# Editing a minibinder against a bacterial glyoxalase

The target was a glyoxalase from Pseudomonadota, or possibly one domain of it: MMPSTVTPEFPAAGEFHLSLRVADLGRSTRFYSAFLGVSPKDSTARYSTFIVPHLRLNLVLLVNDRDEALDTYSLYHLGLGVAGKAEMLAAYHAAVAVGAEIVKPPRTTWRGIPLHELWLRDPTGYLIEVYARLTDEELAEMPADKEPVFLLDGQTEQSEHQTKEIDHVDPELHDARSGNRST

The starting design was a minibinder of 72 residues: GKTAEELFELFFFRLVKIAQESKSAEEFKEKGEQFMKDFGENSDSKGVFKKFKGNFLNFFKVLLEMKKDEEQ

Folding the sequences together gives this model.
């Protein structure tokens, strides 16, 4: 028996498996490889597979075989919880470097459940939220007015305008994920 | 010292610029590998490079593959 790792095809309980049809398999494969920080396990003309153990994610990208527009609205967004602020920012810079659309720039929000968060679209147009919990040290830096703190220099009111729709449509999602309820 | 965010911006921006300025995938591979060696040995960035080495090397591989595809 070889002492090296064995990569399971379908791991045991606790892994999330998602398959997405994409508009351009090559472009999406490059995006997710850079964005997730892993090479695809398999990549063929018809699909690419990403096994991402630290996110407990098995992602498959599939060619769009039909002459139909892809509906990216019905899948409101993918939420990826990462280990911390640094991991979120690494994903941000990788995504920007390969041309991702940034919908909400990296920021720390304090109201409700405090999070570092980033919202972007993949090459097909699927909306992705990347979020991280704050460390105790980061939480101690909460501003008195609890206004969001943008993490990149030069973030402006126009960047916040670009994120209004997302904030307005689903403010309760963050609370639901943490079990936070007002009653 | 530089923050991790500043070092991420430096790494990803510079590597993209090197890829854009290289005339071939072979040139990019040589210059990109040298850049990563320098980044990993620099006292300001070696800690971040070690912690995120997989991310950085994988990004280089992505750019190299894109550069090779452009030659076809």
């Amino acid at each position: 028996m070889m002492p090296s790792t064995v990569t399971p095809e379908f791991p045991a309980a606790g892994e999330f498996h998602l398959s997405l049809r994409v508009a351009d398999l090559g472009r999406s494969t490059r995006f997710y490889s850079a964005f997730l920080g892993v090479s695809p396990k398999d990549s063929t003309a018809r699909y690419s597979t990403f096994i991402v153990p630290h996110l407990r994610l098995n992602l498959v990208l599939l060619v769009n075989d039909r002459d139909e527009a892809l509906d990216t609205y019905s899948l409101y967004h993918l939420g990826l919880g990462v280990a911390g602020k640094a991991e979120m920012l690494a994903a941000y810079h990788a995504a920007v470097a390969v041309g991702a659309e940034i919908v909400k720039p990296p920021r720390t929000t304090w109201r409700g459940i405090p999070l570092h968060e980033l919202w972007l679209r993949d090459p097909t147009g699927y909306l992705i939220e990347v979020y991280a919990r704050l460390t105790d040290e980061e939480l101690a830096e909460m501003p008195a007015d609890k206004e969001p703190v943008f993490l990149l220099d030069g973030q402006t009111e126009q960047s916040e305008h670009q994120t209004k729709e997302i904030d307005h449509v689903d403010p309760e999602l963050h609370d639901a994920r943490s079990g936070n309820r007002s009653t | 010292g530089k923050t991790a965010e500043e070092l991420f911006e430096l790494f990803f921006f510079r590597l993209v610029k090197i890829a854009q300025e290289s005339k071939s995938a072979e040139e990019f591979k040589e210059k990109g590998e040298q850049f990563m060696k320098d980044f990993g040995e620099n006292s300001d960035s070696k800690g971040v490079f070690k912690k995120f080495k997989g991310n950085f090397l994988n990004f280089f591989k992505v750019l190299l593959e894109m550069k090779k595809d452009e030659e076809q």

The site was a largely helical surface formed mainly by two stretches of the target, one around Arg30 to Ser39 and an alanine-rich one around Ala86 to Ala97. Helix 1 of the binder met the alanine-rich stretch through Glu5, Phe8, Glu9 and Phe12. Helix 3 spanned both stretches, using Phe52, Asn58, Phe59, Val62 and Met66.

Every structure and outcome here is a prediction from a modelled interface, and none was measured. Each mutant was made from the best design so far, called the incumbent, and compared with it.

## Lysine 61 to threonine

Lys61, on binder helix 3, only grazed the target's Ser39. With threonine in its place the design ranked lower, and the start remained the incumbent. The mutant could not be placed reliably on the target, so contacts offer no explanation. Threonine branches close to the backbone and may have unsettled the helix at this point.

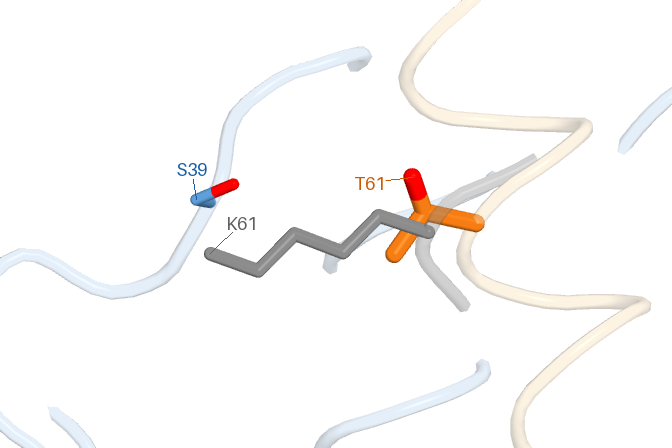
Lysine 61 to threonine, with the old side chain in gray, the new one in orange and the target's Ser39 in blue. In every panel, a dashed line is a polar contact in that particular model; only those that persist from model to model count as bonds in the text.

## Asparagine 55 to tyrosine

Asn55, also on helix 3, made only light contact with the target's Gly37. When it became tyrosine, the modelled interaction got far stronger, and this mutant became the incumbent.

Tyr55 hydrogen-bonded to the backbone of target residues Ala34 and Phe35 and lay against Leu36, Gly37, Ala90 and Ala94. Tyrosine combines a broad ring with a polar tip, and in this version of the binder it probably helped by bridging the two stretches of the site.

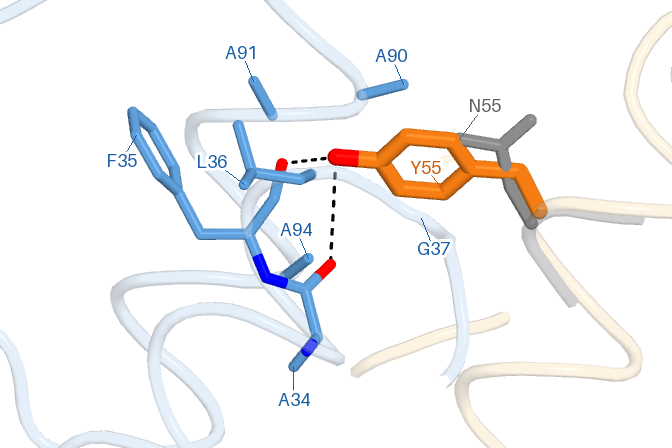
Asparagine 55 to tyrosine, among target residues Ala34 to Gly37, Ala90, Ala91 and Ala94.

## Phenylalanine 8 to arginine

On binder helix 1, Phe8 rested against the target's Ala86, Leu89, Ala90 and His93. The arginine mutant ranked far lower and was dropped. It yielded no trustworthy arrangement of the complex, but a likely cause is that a mostly nonpolar patch offers little to compensate a charged group for the water it must shed.

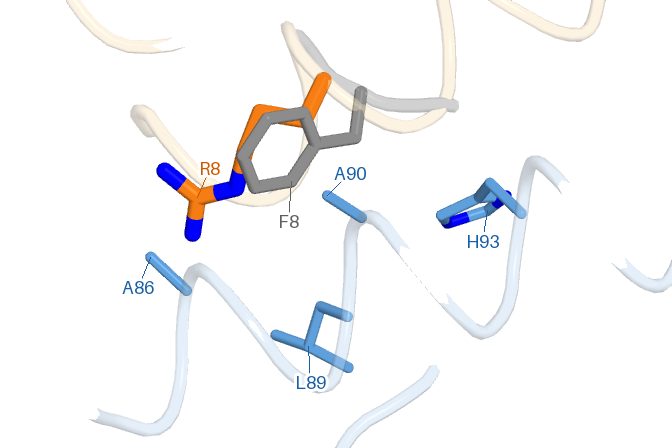
Phenylalanine 8 to arginine, with the mutant laid onto the earlier pose beside target residues Ala86, Leu89, Ala90 and His93.

## Tyrosine 55 to glutamate

This edit replaced the binder's Tyr55, which reached from the backbone of the target's Ala34 and Phe35 across to Ala90 and Ala94. The modelled interaction became far weaker, so tyrosine stayed.

Glu55 merely brushed the target's Gly37, as the original asparagine had. Losing the bridge may be explanation enough, although a negative charge near backbone carbonyl oxygens could have added to the cost.

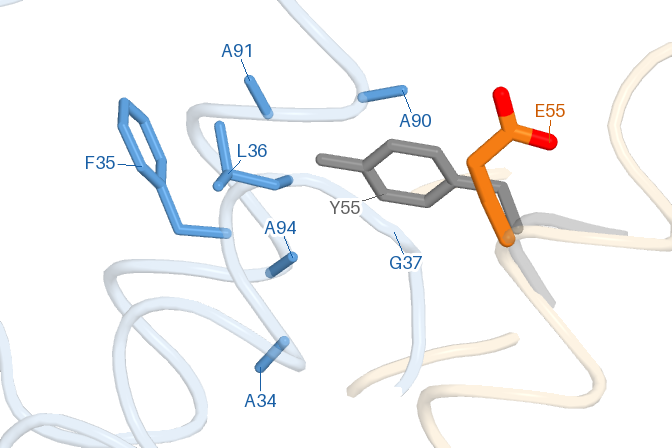
Tyrosine 55 to glutamate, with target residues Ala34 to Gly37, Ala90, Ala91 and Ala94.

## Phenylalanine 8 to leucine

Here the ring of binder Phe8, lying on the target's Ala86, Leu89, Ala90 and His93, gave way to leucine. The mutant ranked higher and took over as the incumbent, carrying both Leu8 and Tyr55.

Leu8 kept only Ala86 and Ala90, and other contacts shifted. Binder Phe12 reached target Ala90, and binder Lys51 formed a salt bridge with target Glu87. Meanwhile, the binder's Glu5 lost its hydrogen bond to His93 and its contact with Leu152 on the target, and Tyr55 left target Ala94. Taken with the arginine result, this suggests that the patch favors a nonpolar side chain, and that a compact one lets the helices settle better.

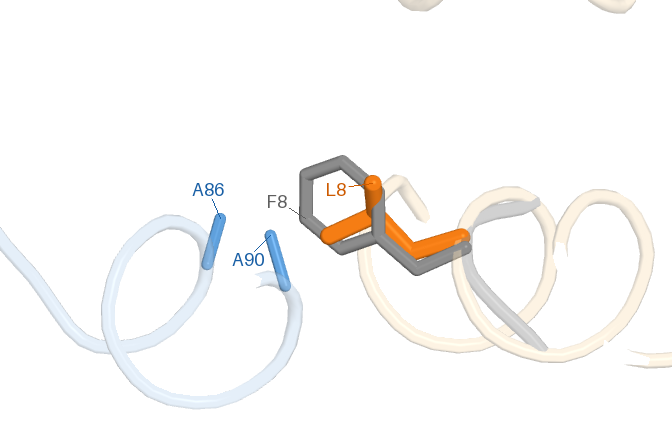
Phenylalanine 8 to leucine, with the old binder laid onto the new pose beside target residues Ala86 and Ala90.

## Phenylalanine 59 to threonine

In the incumbent, Phe59 on helix 3 pressed against the target's Ala94 and Ala97. Threonine made the modelled interaction stronger, and the edit was carried forward with Leu8 and Tyr55.

Thr59 itself only skimmed target residues Ala34, Ala94, Ala97 and Val98, but binder Val16 now met Ala97. The binder's Tyr55 gave up its backbone hydrogen bonds, gaining a hydrogen bond to the target's His54 and packing against Phe35. Removing a bulky ring may have allowed the surrounding residues to fit more comfortably.

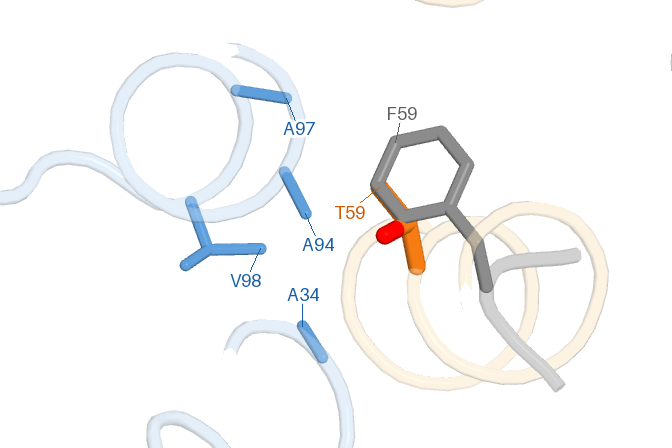
Phenylalanine 59 to threonine, facing target residues Ala34, Ala94, Ala97 and Val98.

## Tyrosine 55 to methionine

The binder's Tyr55 now lay against target residues Phe35, Leu36, Gly37, Ala90 and Ala91 and hydrogen-bonded to His54. Exchanging it for methionine left the ranking about the same, and the incumbent stood.

Met55 retained the packing on Leu36, Gly37, Ala90 and Ala91, so a flexible nonpolar chain apparently could stand in for the ring. Binder Asn58 moved its hydrogen bond with target Ser33 to that residue's backbone, and contacts with the target's Val38 and Val98 thinned, at no evident net cost.

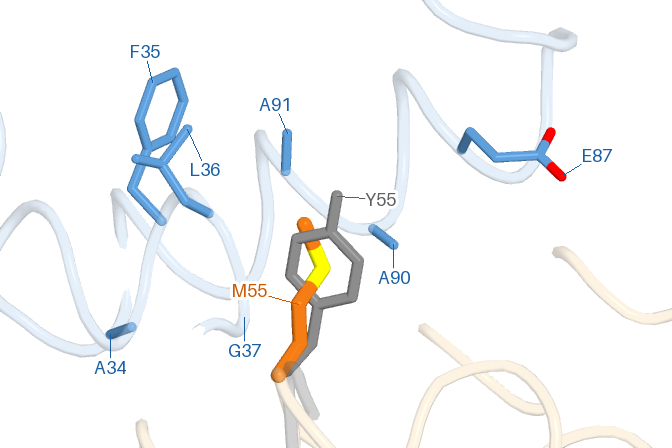
Tyrosine 55 to methionine, with target residues Ala34 to Gly37, Glu87, Ala90 and Ala91.

## Lysine 2 to tyrosine

Lys2 sat in the loop at the start of the binder, with no lasting contact to the target. The tyrosine mutant ranked level with the incumbent and was not kept. Tyr2 found no steady partner either, presumably because it lay too far from the site.

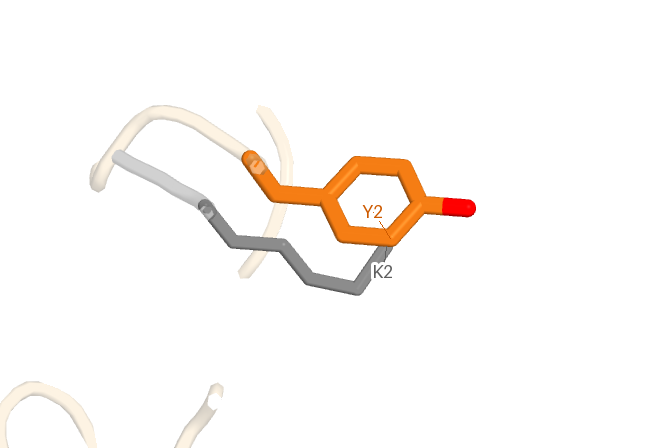
Lysine 2 to tyrosine, with no target residue near enough to draw.

## Glutamate 65 to aspartate

Glu65, toward the end of binder helix 3, lightly touched the target's Arg30. Shortening it to aspartate made little difference to the modelled interaction, and glutamate stayed. Asp65 had the same charge and the same marginal contact, which probably explains the tie.

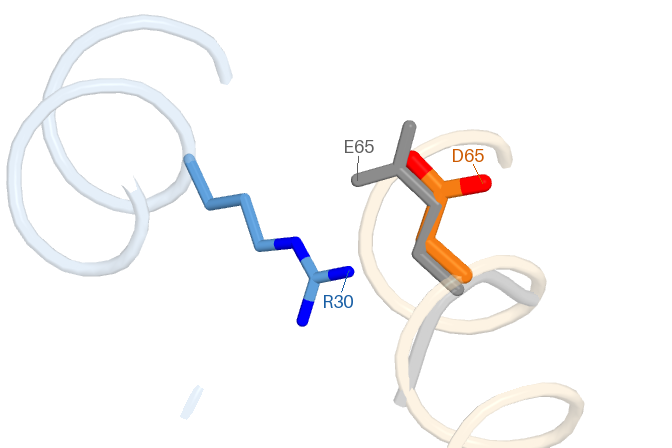
Glutamate 65 to aspartate, beside the target's Arg30.

## Glutamate 21 to asparagine

Glu21, on binder helix 1, had no consistent contact with the target. With asparagine there, the design ranked about as before, and the edit was set aside. Asn21 also stayed clear of the target, suggesting that this charge mattered little to the interface.

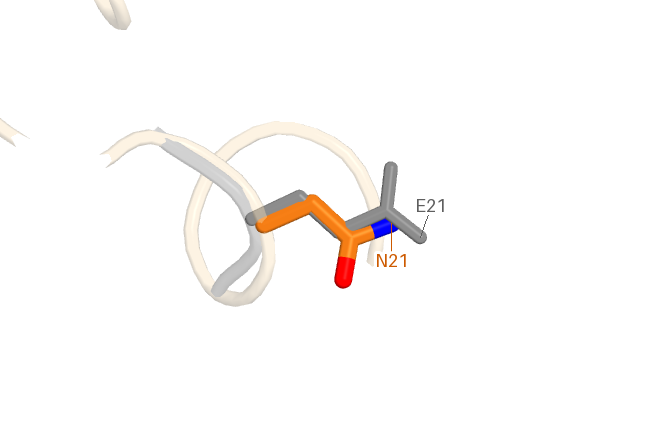
Glutamate 21 to asparagine, with no target residue within drawing range.

## Tyrosine 55 to asparagine

This edit restored the binder's starting residue, removing the ring that touched the target's Phe35 to Gly37, His54, Ala90 and Ala91. The modelled interaction held roughly steady, and the incumbent kept its tyrosine.

Asn55 now hydrogen-bonded to the backbone of target Ala34 and Phe35, which it had not done at the start. Binder Leu8 gained target Leu89, while binder Asn58 switched to the backbone of target Ser33 and lost its Val38 contact and Ser39 hydrogen bond.

The choice between these two residues had mattered greatly before Leu8 and Thr59 arrived. Those edits may have reseated the binder so that it depended less on tyrosine, though their separate roles in this were not tested.

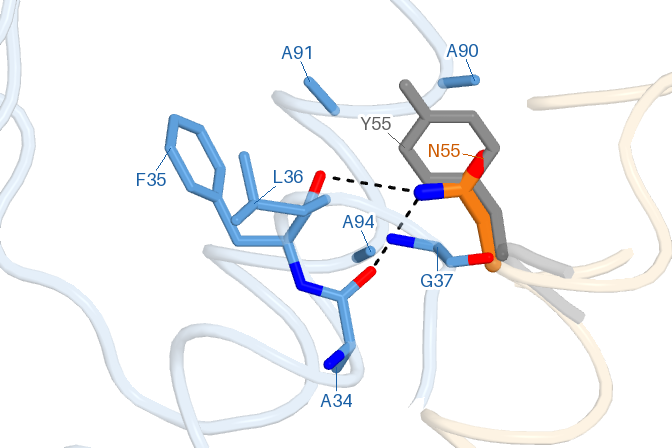
Tyrosine 55 to asparagine, near target residues Ala34 to Gly37, Ala90, Ala91 and Ala94.

## Tyrosine 55 to threonine

Threonine was next to replace binder Tyr55, which spanned the site and hydrogen-bonded to target His54. This mutant ranked alongside the incumbent without displacing it.

Thr55 made only glancing contact with the target's Ala34, Gly37, Ala90 and Ala94. Binder Asn58 again turned to the backbone of target Ser33 and left Val38. Nothing obvious replaced the ring's packing, which suggests that the rest of the interface now held the pose.

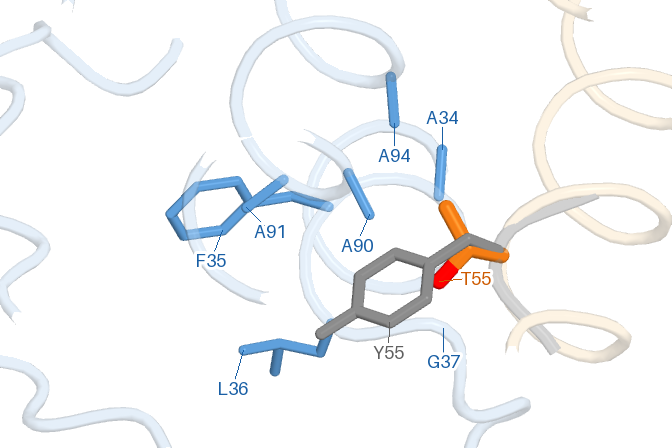
Tyrosine 55 to threonine, among target residues Ala34 to Gly37, Ala90, Ala91 and Ala94.

## Tyrosine 55 to serine

Serine trimmed the same binder side chain further, taking away the ring that lay between target Leu36 and Ala90. The modelled interaction was essentially unchanged, and Tyr55 was retained. Ser55 just skirted the target's Ala34, Gly37, Ala90 and Ala94, another sign that bulk here had become optional.

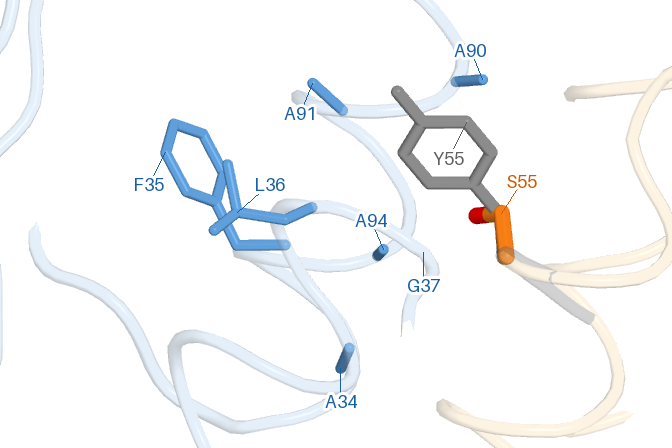
Tyrosine 55 to serine, with target residues Ala34 to Gly37, Ala90, Ala91 and Ala94.

## Phenylalanine 12 to tyrosine

Phe12, on binder helix 1, leaned on the target's His93 and Ala94. Adding a hydroxyl to make tyrosine produced no clear change in rank, so phenylalanine stayed. Tyr12 touched the same residues, and the shared ring probably did the work in both.

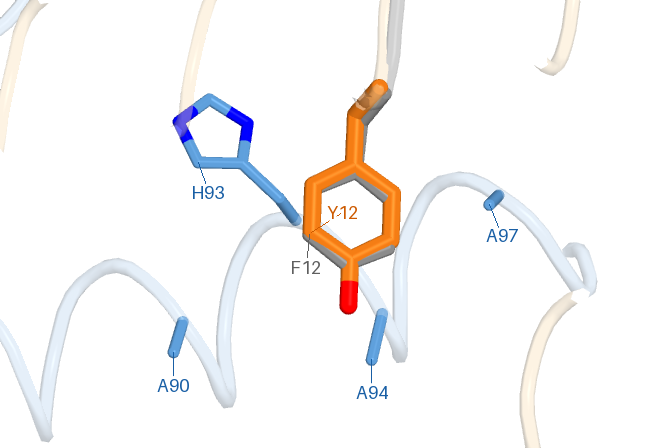
Phenylalanine 12 to tyrosine, against target residues Ala90, His93, Ala94 and Ala97.

## Valine 16 to isoleucine

One turn further along helix 1, Val16 sat against the target's Ala97. The isoleucine mutant came out about even and was not adopted. Ile16 kept that contact, and its extra carbon apparently found nothing more to engage.

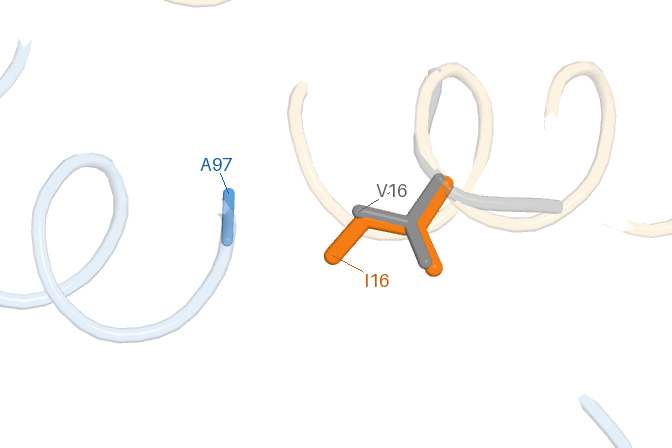
Valine 16 to isoleucine, with the old binder laid onto the new pose beside the target's Ala97.

## Glycine 54 to glutamate

Gly54, on binder helix 3, scarcely reached the target's Gly37. Glutamate left the modelled interaction much as it was, and the incumbent remained. Glu54 made the same faint contact, so its side chain probably faced water, where a charge is easily accommodated.

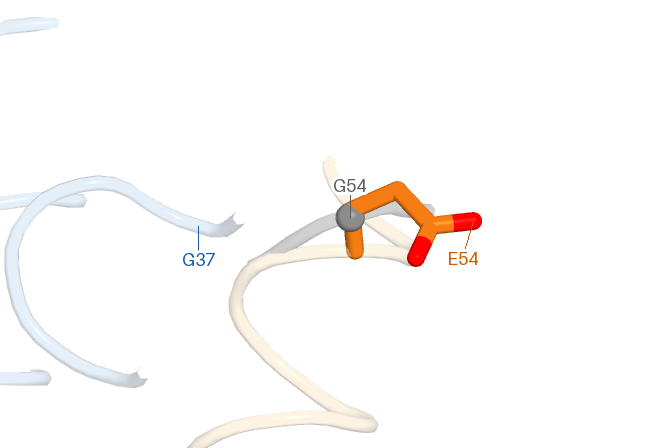
Glycine 54 to glutamate, near the target's Gly37.

## Phenylalanine 12 to isoleucine

This edit swapped the ring of binder Phe12, which covered the target's His93 and Ala94, for a branched aliphatic chain. The mutant ranked lower, and Phe12 was kept.

Ile12 held on to His93 but lost Ala94. Since tyrosine had been tolerated, the position seems to need the reach or flat face of an aromatic ring, beyond simple hydrophobicity.

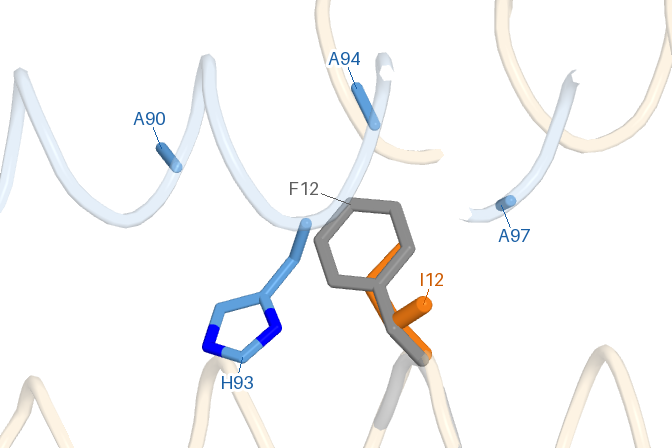
Phenylalanine 12 to isoleucine, facing target residues Ala90, His93, Ala94 and Ala97.

## Glycine 40 to alanine

Gly40 lay in binder helix 2 and made no stable contact with the target. The alanine mutant ranked about the same and was not carried forward. Ala40 was likewise away from the interface. Alanine usually suits a helix better than glycine does, but no such benefit showed in the modelled interaction.

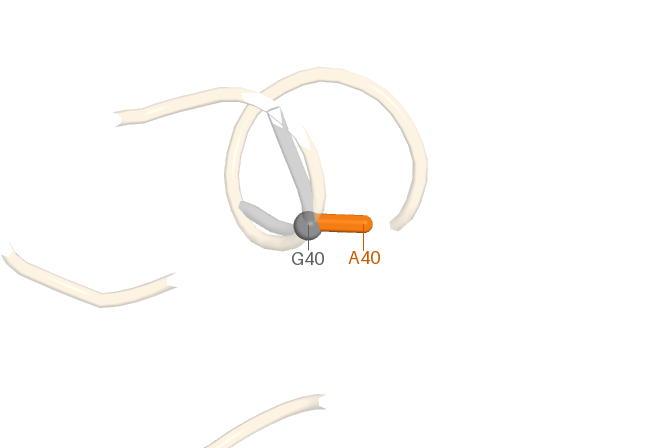
Glycine 40 to alanine, with no target residue close enough to appear.

## The final design and what the target favors

The best design combined phenylalanine 8 to leucine, asparagine 55 to tyrosine and phenylalanine 59 to threonine. It ranked far higher than the start, and its interface was predicted with confidence.

Its sequence was: GKTAEELLELFFFRLVKIAQESKSAEEFKEKGEQFMKDFGENSDSKGVFKKFKGYFLNTFKVLLEMKKDEEQ

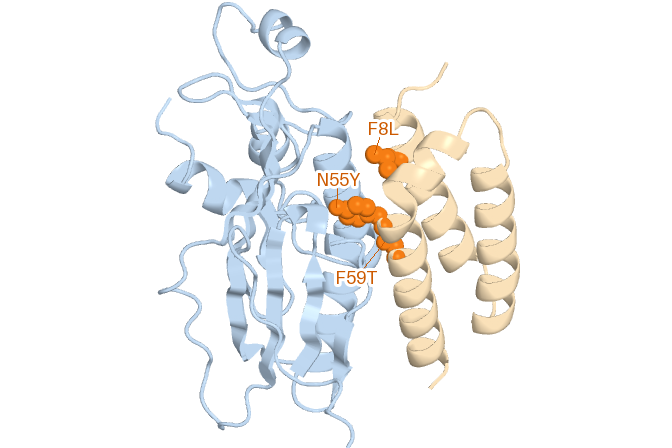
The whole final complex, with the target in pale blue, the binder in pale orange and the side chains that differ from the start as orange spheres.

The predictions favor a binder that covers the target's alanine-rich helix with nonpolar side chains of suitable size. On binder helix 1, that means leucine at position 8 against target Ala86 and Ala90, an aromatic ring at 12 against His93 and Ala94, and valine or isoleucine at 16 against Ala97.

On helix 3, they favor the smaller threonine over phenylalanine at 59. Tyrosine is the best-supported choice at 55, where it gave a large predicted gain in the starting design. Once Leu8 and Thr59 were present, however, methionine, asparagine, threonine and serine served about equally well.

Other binder residues completed the modelled interface but were never varied, so their preferences are unknown. Phe52 lay on the target's Ala86, Glu87 and Ala90, Val62 and Met66 on Val98, Glu5 on Lys85 and Leu89, and Glu9 on His93. Binder Asn58 hydrogen-bonded to target Ser33 and Ser39, while Lys51 and Asp69 formed salt bridges with the target's Glu87 and Arg30, respectively.

Edits away from the site brought no predicted benefit. Near it, the predictions argue against giving the binder arginine at 8, isoleucine at 12 or threonine at 61, and against glutamate at 55, at least while positions 8 and 59 hold phenylalanine.